A nanobody against an ABM domain-containing protein

A tyrosine stands out from a strand of the target, an ABM domain-containing protein, beside a helical patch of methionine, leucine and lysine. The nanobody variants compared here are modelled against this surface. Every structure and every change in binding is a computed prediction, not a measurement.

The target sequence is: MIGVVATLKVQPAKAAEFEKVFLDLAAKVKANEPGCLVYQLTRSKTEEGVYKVLELYASMDALKHHGGTDYFKAAGAAMGPTMAGAPVIEYLDAVE

The starting nanobody is: QVQLVESGGGVVQPGRSLRLSCAASGFSISDNDTGWYRQAPGKQRELVASILFVTDFPNYADSVKGRFTISRDNSKNTMYLQMNSLKPEDTAVYYCAKLAARTDRDYAEYWGQGTQVTVSS

Predicted complex (target, then binder):
């Protein structure tokens, strides 16, 4: 299993817009990607506008599938104007 | 054993093009972020271009945007850098690299011996 932690920096004034777009994306991921085991948006308790996306995929192929979906690309385009900086992506091996 | 072997460097006049190749072994370029670095004499090594394996999204240093194109052939486990409209400022040793599993840290885990690119009139 492959873990991902994505740190997203969002303009605080656009946080509601960002959350709406992301939650729509998350619904599509859960409905269409059986290989995506966890897909959770979280909000930092201490840093305004900072979110962590907590992700777990059954395989590397499931992760690559997620990155290639049309609705993921569309969500990226819709979220772009709400961003305050480049995302930080970290890849992890599951401990089993 | 991870290995990266660059080729395609040389001496060219300003305004010309070169295509660098990087043959990778010991890992799959389809499962790892990869990139190109360069180091000019007396300068720090800098990231020139990278590609994210999940999305195939390229990223470029501002100094090369619109002139350089990173690409890869997963079937040959080979990465490329197409360098157009070369300038004397592009003179450097170019390295291809296997990048770390985190996009904001020391990214190059492994890199090759490099290939010299010299742009002079």
């Amino acid at each position: 299993m492959i873990g991902v932690v994505a740190t997203l920096k969002v303009q605080p004034a656009k946080a509601a817009e960002f959350e709406k777009v992301f939650l729509d994306l998350a619904a599509k991921v859960k409905a269409n990607e059986p290989g995506c085991l966890v897909y959770q948006l979280t909000r930092s308790k201490t840093e305004e506008g900072v979110y962590k996306v907590l992700e777990l995929y059954a395989s590397m192929d499931a992760l690559k599938h997620h990155g290639g979906t049309d609705y993921f690309k569309a969500a990226g385009a819709a979220m772009g104007p709400t961003m305050a900086g480049a995302p930080v992506i970290e890849y992890l091996d599951a401990v089993e | 054993q991870v290995q990266l072997v660059e080729s395609g460097g040389g001496v060219v006049q300003p305004g010309r093009s070169l295509r660098l190749s990087c043959a990778a072994s010991g890992f799959s370029i389809s499962d790892n972020d990869t990139g190109w670095y360069r180091q000019a004499p007396g300068k720090q090594r800098e990231l020139v271009a990278s590609i994210l394996f999940v999305t195939d999204f390229p990223n470029y240093a501002d100094s090369v945007k619109g002139r350089f194109t990173i690409s890869r052939d997963n079937s040959k486990n080979t990465m490329y850098l197409q360098m157009n409209s070369l300038k004397p400022e592009d003179t450097a040793v170019y390295y291809c690299a296997k990048l770390a599993a985190r996009t904001d840290r020391d990214y190059a885990e492994y890199w090759g011996q490099g290939t010299q690119v010299t742009v002079s009139s």

Numbering is sequential along each chain and follows no antibody scheme. At the start, the binder's CDR1 meets target M60 and K64, CDR2 lies against the helical patch and Y91, and CDR3 follows the target strand from V88 to Y91. All mutations are in the binder, and each trial builds on the running best.

Trial 1 combines F57I in CDR2 with T103G in CDR3. F57 has no lasting contact, while T103 rests on target I89 and hydrogen-bonds to its backbone. Grafting the pair onto the starting design greatly improves its predicted grip, and both are carried forward. G103 makes a backbone hydrogen bond to target E90, binder D33 gains a hydrogen bond to target Y91, and binder A101 trades its backbone bond with Y91 for packing against E90. Glycine may let the loop settle differently, although neither mutation can be credited alone.

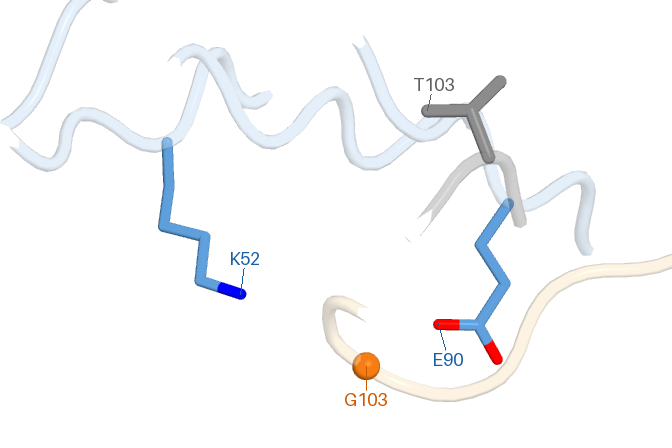
T103G near target K52 and E90, with the old binder laid onto the new pose, the old side chain gray, the new residue orange and target residues blue. Here and below, any dashes link polar atoms that lie close in one sampled model; the description keeps to bonds found in a majority of the models.

Trial 2 makes D33G in CDR1, where the aspartate lies against target Y91 and hydrogen-bonds to it. In the model, the mutation seems to hurt binding badly. No reliable pose emerges, so new contacts cannot be described. Glycine has no side chain to offer the tyrosine, which probably accounts for the loss.

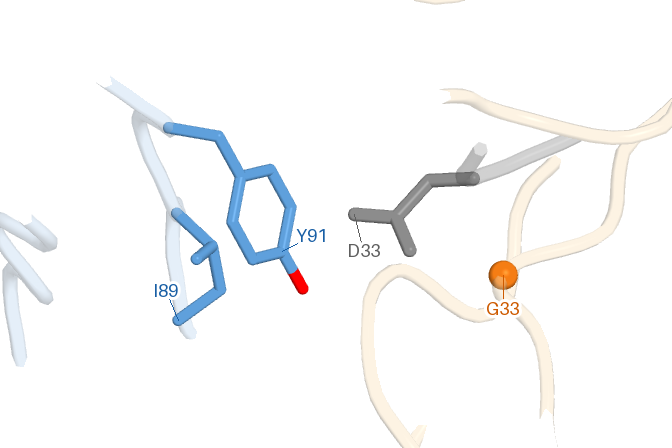
D33G with target I89 and Y91.

Trial 3 introduces A101R in CDR3, at an alanine that sits against target E90. Predicted binding by this variant falls far behind that of the running best, and the binder cannot be placed with confidence. Arginine might seem a natural partner for glutamate, but the space here may admit only a small residue.

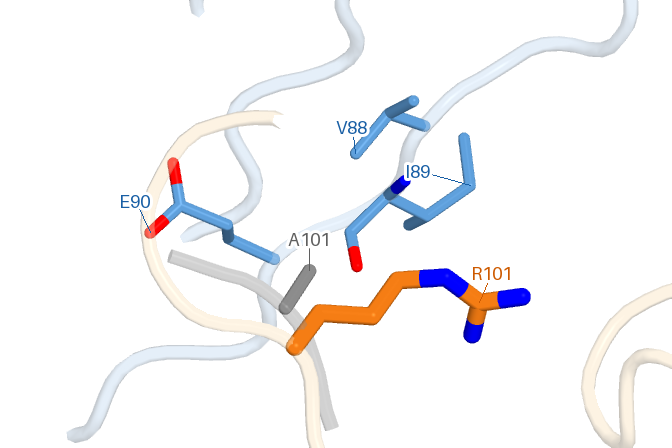
A101R beside target V88, I89 and E90.

Trial 4 pairs V54S with N59W in CDR2. V54 touches target L63 and Y91, whereas N59 only grazes target A86. Adding both to the running best greatly loosens its modelled grip. The pose is uncertain, and the cause could be a lost hydrophobic contact, the bulk of tryptophan, or both.

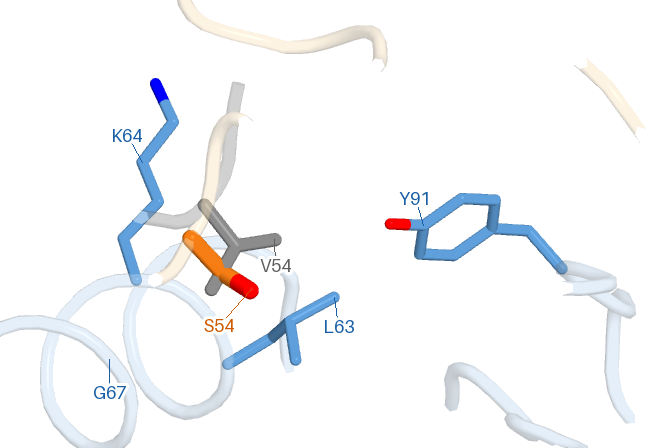
V54S among target L63, K64, G67 and Y91.

Trial 5 makes D104E in CDR3, where the aspartate touches target T7 and lies near the like charge of target E47. The mutation appears very harmful to computed binding and leaves no dependable pose. Since the charge is unchanged, the extra length is the likely difficulty, perhaps crowding the site or bringing the carboxylate closer to E47.

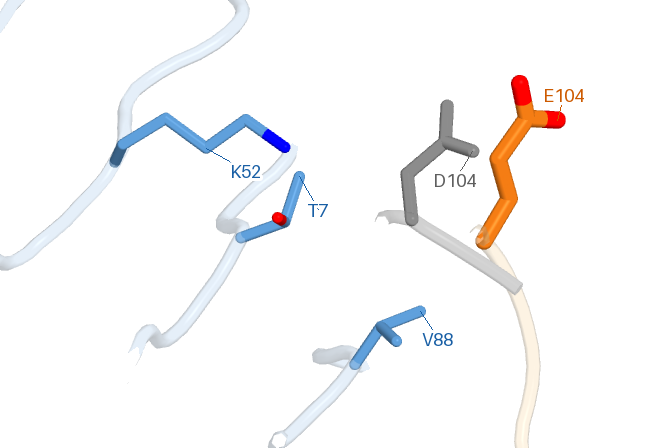
D104E with target T7, K52 and V88.

Trial 6 tests D33E, lengthening the side chain that hydrogen-bonds to target Y91. The variant's predicted binding trails that of the running best by a wide margin, and its placement is unresolved. Taken with D33G, this suggests that the position needs a hydrogen-bonding group at just the reach of aspartate, and that negative charge alone is insufficient.

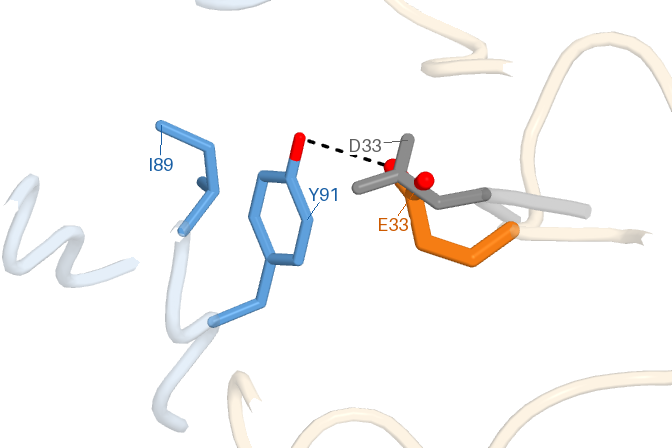
D33E with target I89 and Y91.

Trial 7 places S30R in CDR1, where serine has a backbone hydrogen bond with target K64. Grafting it onto the running best sharply weakens the expected hold on the target. The arginine merely brushes K64, and the hydrogen bond is gone. A positive charge beside the lysine plausibly adds repulsion to that loss.

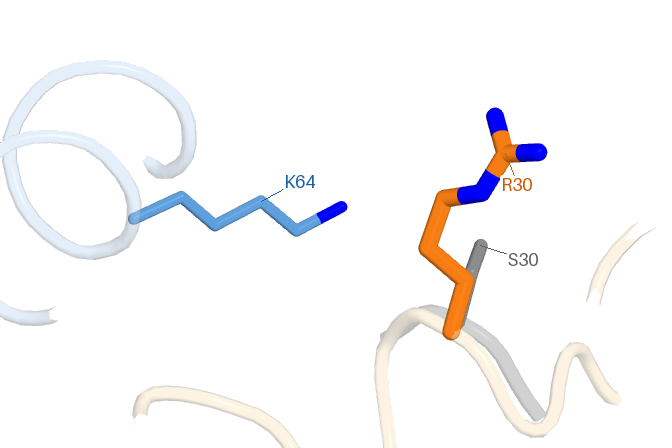
S30R next to target K64.

Trial 8 joins T55G in CDR2 to R105N in CDR3. T55 rests against target G67 and F72, while R105 scarcely reaches target V88. Together they seem to help predicted binding greatly, and both are kept. Each new residue only skims those same partners, but elsewhere binder L52 now packs against target I89, binder F53 against target L63, and binder I57 against target F72. Binder S30 loses its backbone bond to target K64. Removing the threonine side chain may let CDR2 seat its hydrophobic residues more closely, though the share due to R105N is unknown.

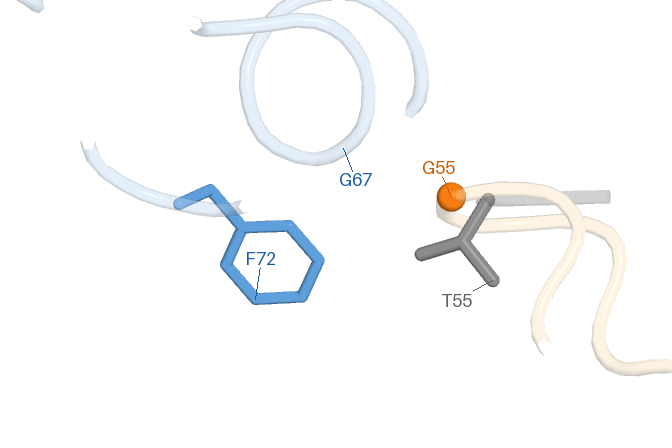
T55G with target G67 and F72.

Trial 9 combines D33M with G55F, replacing the hydrogen-bond partner of target Y91 and the glycine that skims target G67 and F72. Computed binding falls far short of the running best, with no trustworthy pose. Methionine cannot reproduce the aspartate's hydrogen bond, and a phenyl ring may collide with the helical surface; either could be enough.

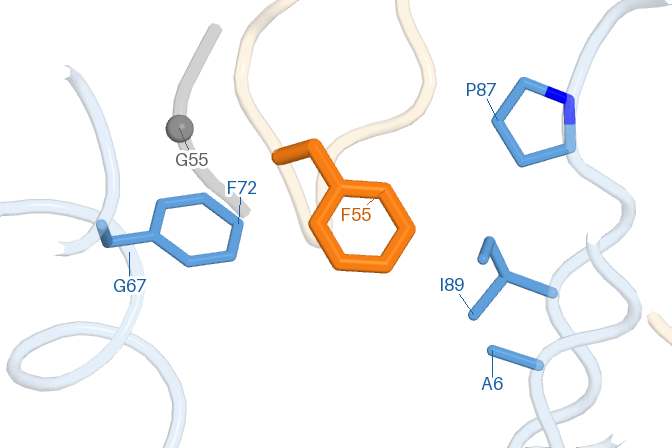
G55F near target G67, F72, P87 and I89, with the variant laid onto the earlier design's pose.

Trial 10 makes G103K, at the glycine with a backbone hydrogen bond to target E90. The mutation seems to hurt modelled binding. The lysine finds no stable partner despite the nearby glutamate, and the backbone bond disappears. As that bond is also absent with threonine, it may depend on a loop shape that glycine adopts most easily.

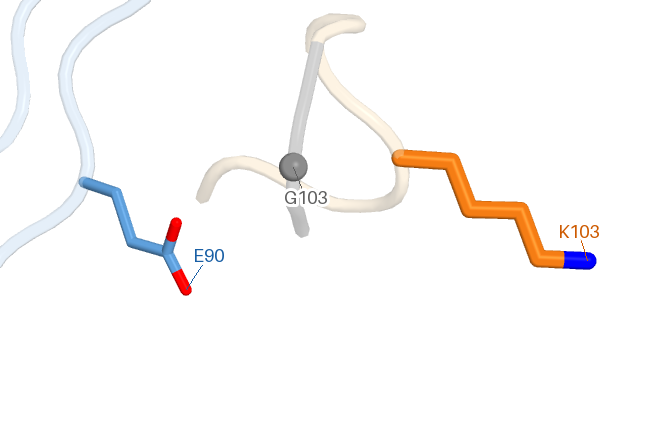
G103K near target E90.

Trial 11 pairs S30D with D104L. In the running best, S30 hardly meets target K64, while D104 now hydrogen-bonds to target T7 and forms a salt bridge with target K52, still close to E47. Adding the pair greatly loosens the predicted grip. D30 gains a salt bridge to K64, but L104 holds no steady contact and binder A101 leaves target E90. The lost polar contacts at position 104 probably outweigh the new bridge, although S30D is not tested alone.

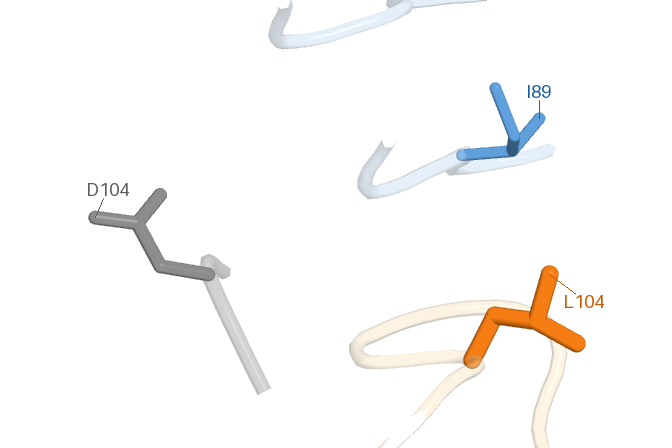
D104L with target I89, the old binder laid onto the new pose.

Trial 12 tests A101S, adding a hydroxyl to the alanine that lies against target E90. Predicted binding by the variant trails that of the running best. Serine keeps the packing and adds a hydrogen bond to the backbone of target I89, so the contacts do not explain the result. One possibility is that taking the hydroxyl out of water costs more than the bond returns.

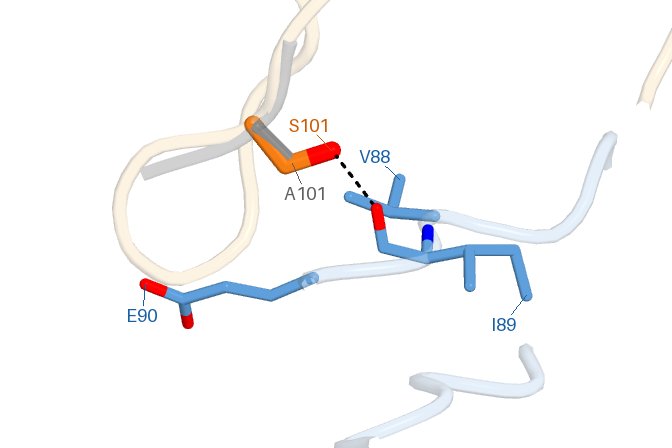
A101S beside target V88, I89 and E90.

Trial 13 brings F53Y and N59Y into CDR2. F53 nestles among target M60, L63, K64 and Y91, and N59 rests on target A86. Grafting on both tyrosines weakens the computed grip severely. Y53 retains only Y91, while Y59 spreads over target G85, A86 and P87, and binder D104 and N105 gain hydrogen bonds to target K9. The added hydroxyl at position 53 may suit the largely nonpolar patch poorly, with gains elsewhere failing to compensate, but the two mutations are not separated.

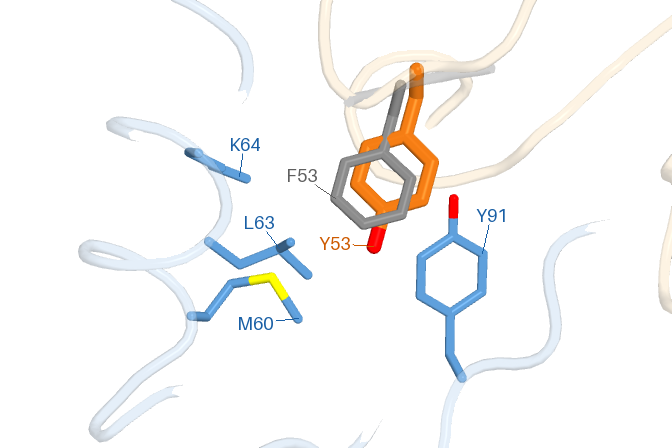
F53Y among target M60, L63, K64 and Y91.

Trial 14 makes L99I and E109D in CDR3, at residues with no persistent target contact. The pair seems to do great harm to predicted binding. Neither replacement engages the target, yet binder A101 loses its packing against target E90, and binder D104 its salt bridge with target K52. One or both positions may support the shape of the loop, so that even conservative changes displace the residues that do make contact.

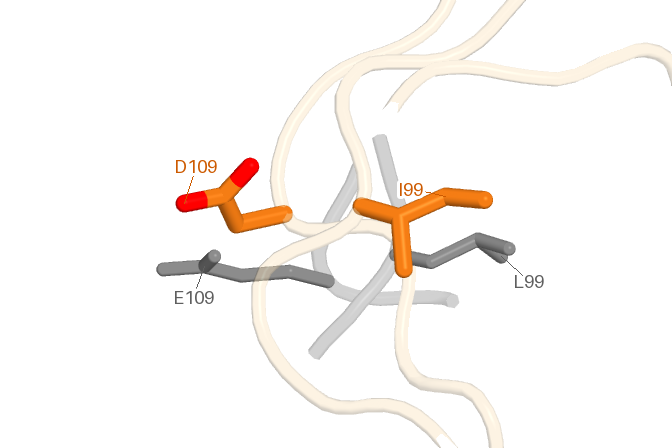
L99I and E109D, with no target residue close enough to be drawn.

Trial 15 introduces D106V in CDR3, where the aspartate lies against target V88. Predicted binding by this variant surpasses that of the running best, and the mutation is retained. Valine touches the same residue, so the gain probably reflects a better chemical match, with a nonpolar side chain replacing a charge against a hydrophobic partner.

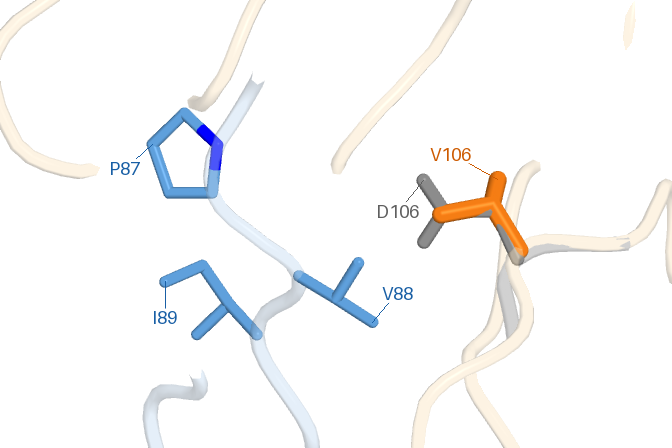
D106V with target P87, V88 and I89.

Trial 16 combines R102P with D104F. R102 only grazes target E90, while D104 bonds to target T7 and K52. Adding both to the running best greatly loosens its expected grip. P102 remains marginal to the interface, F104 makes only glancing contact with target T7, K52 and V88, and binder A101 again loses E90. Lost polar bonds, a backbone constrained by proline, or both may be responsible.

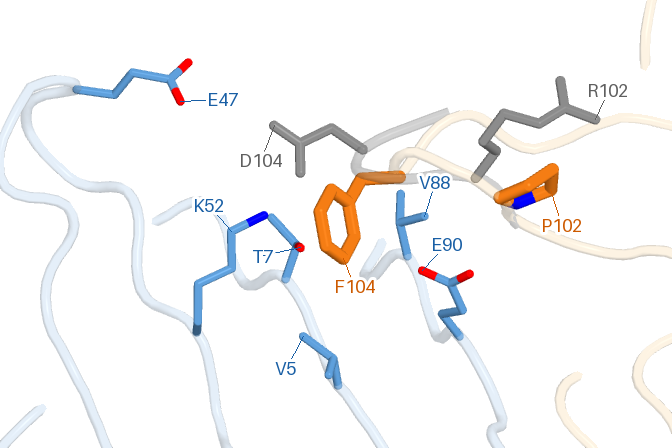
D104F and R102P with target V5, T7, E47, K52, V88 and E90.

The best design overall is the variant from trial 15, which carries T55G, F57I, T103G, R105N and D106V. Its predicted binding is far better than that of the start, and its interface is modelled with confidence.

Its sequence is: QVQLVESGGGVVQPGRSLRLSCAASGFSISDNDTGWYRQAPGKQRELVASILFVGDIPNYADSVKGRFTISRDNSKNTMYLQMNSLKPEDTAVYYCAKLAARGDNVYAEYWGQGTQVTVSS

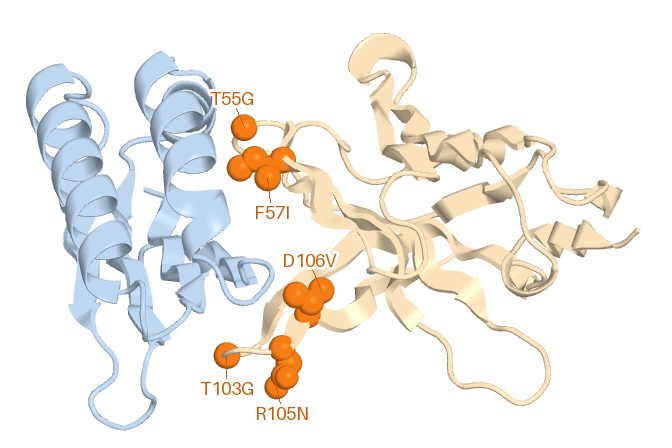
The whole final complex, with the target pale blue, the binder pale orange and the side chains that differ from the start as orange spheres.

The predictions favor a binder that covers the target's helical patch and adjoining strand with nonpolar side chains. Binder F53 lies against target M60, L63, K64 and Y91, supported by binder V54, I57, L52 and V106 on target L63, F72, I89 and V88, respectively. Binder aspartates supply the polar contacts: D31 with target K64, D33 with target Y91, and D104 with target T7 and K52. At positions 33 and 104, even glutamate is a poor substitute.

Where the binder's loops run close to the target, the predictions favor small residues: alanine at 101, glycine at 103 and, on the evidence of paired mutations only, glycine at 55. They argue against a positive charge facing target K64, long basic side chains at 101 or 103, and, less certainly, added polarity at 53 or 54 and changes to the binder's L99 and E109. A new hydrogen bond or salt bridge does not by itself ensure better predicted binding.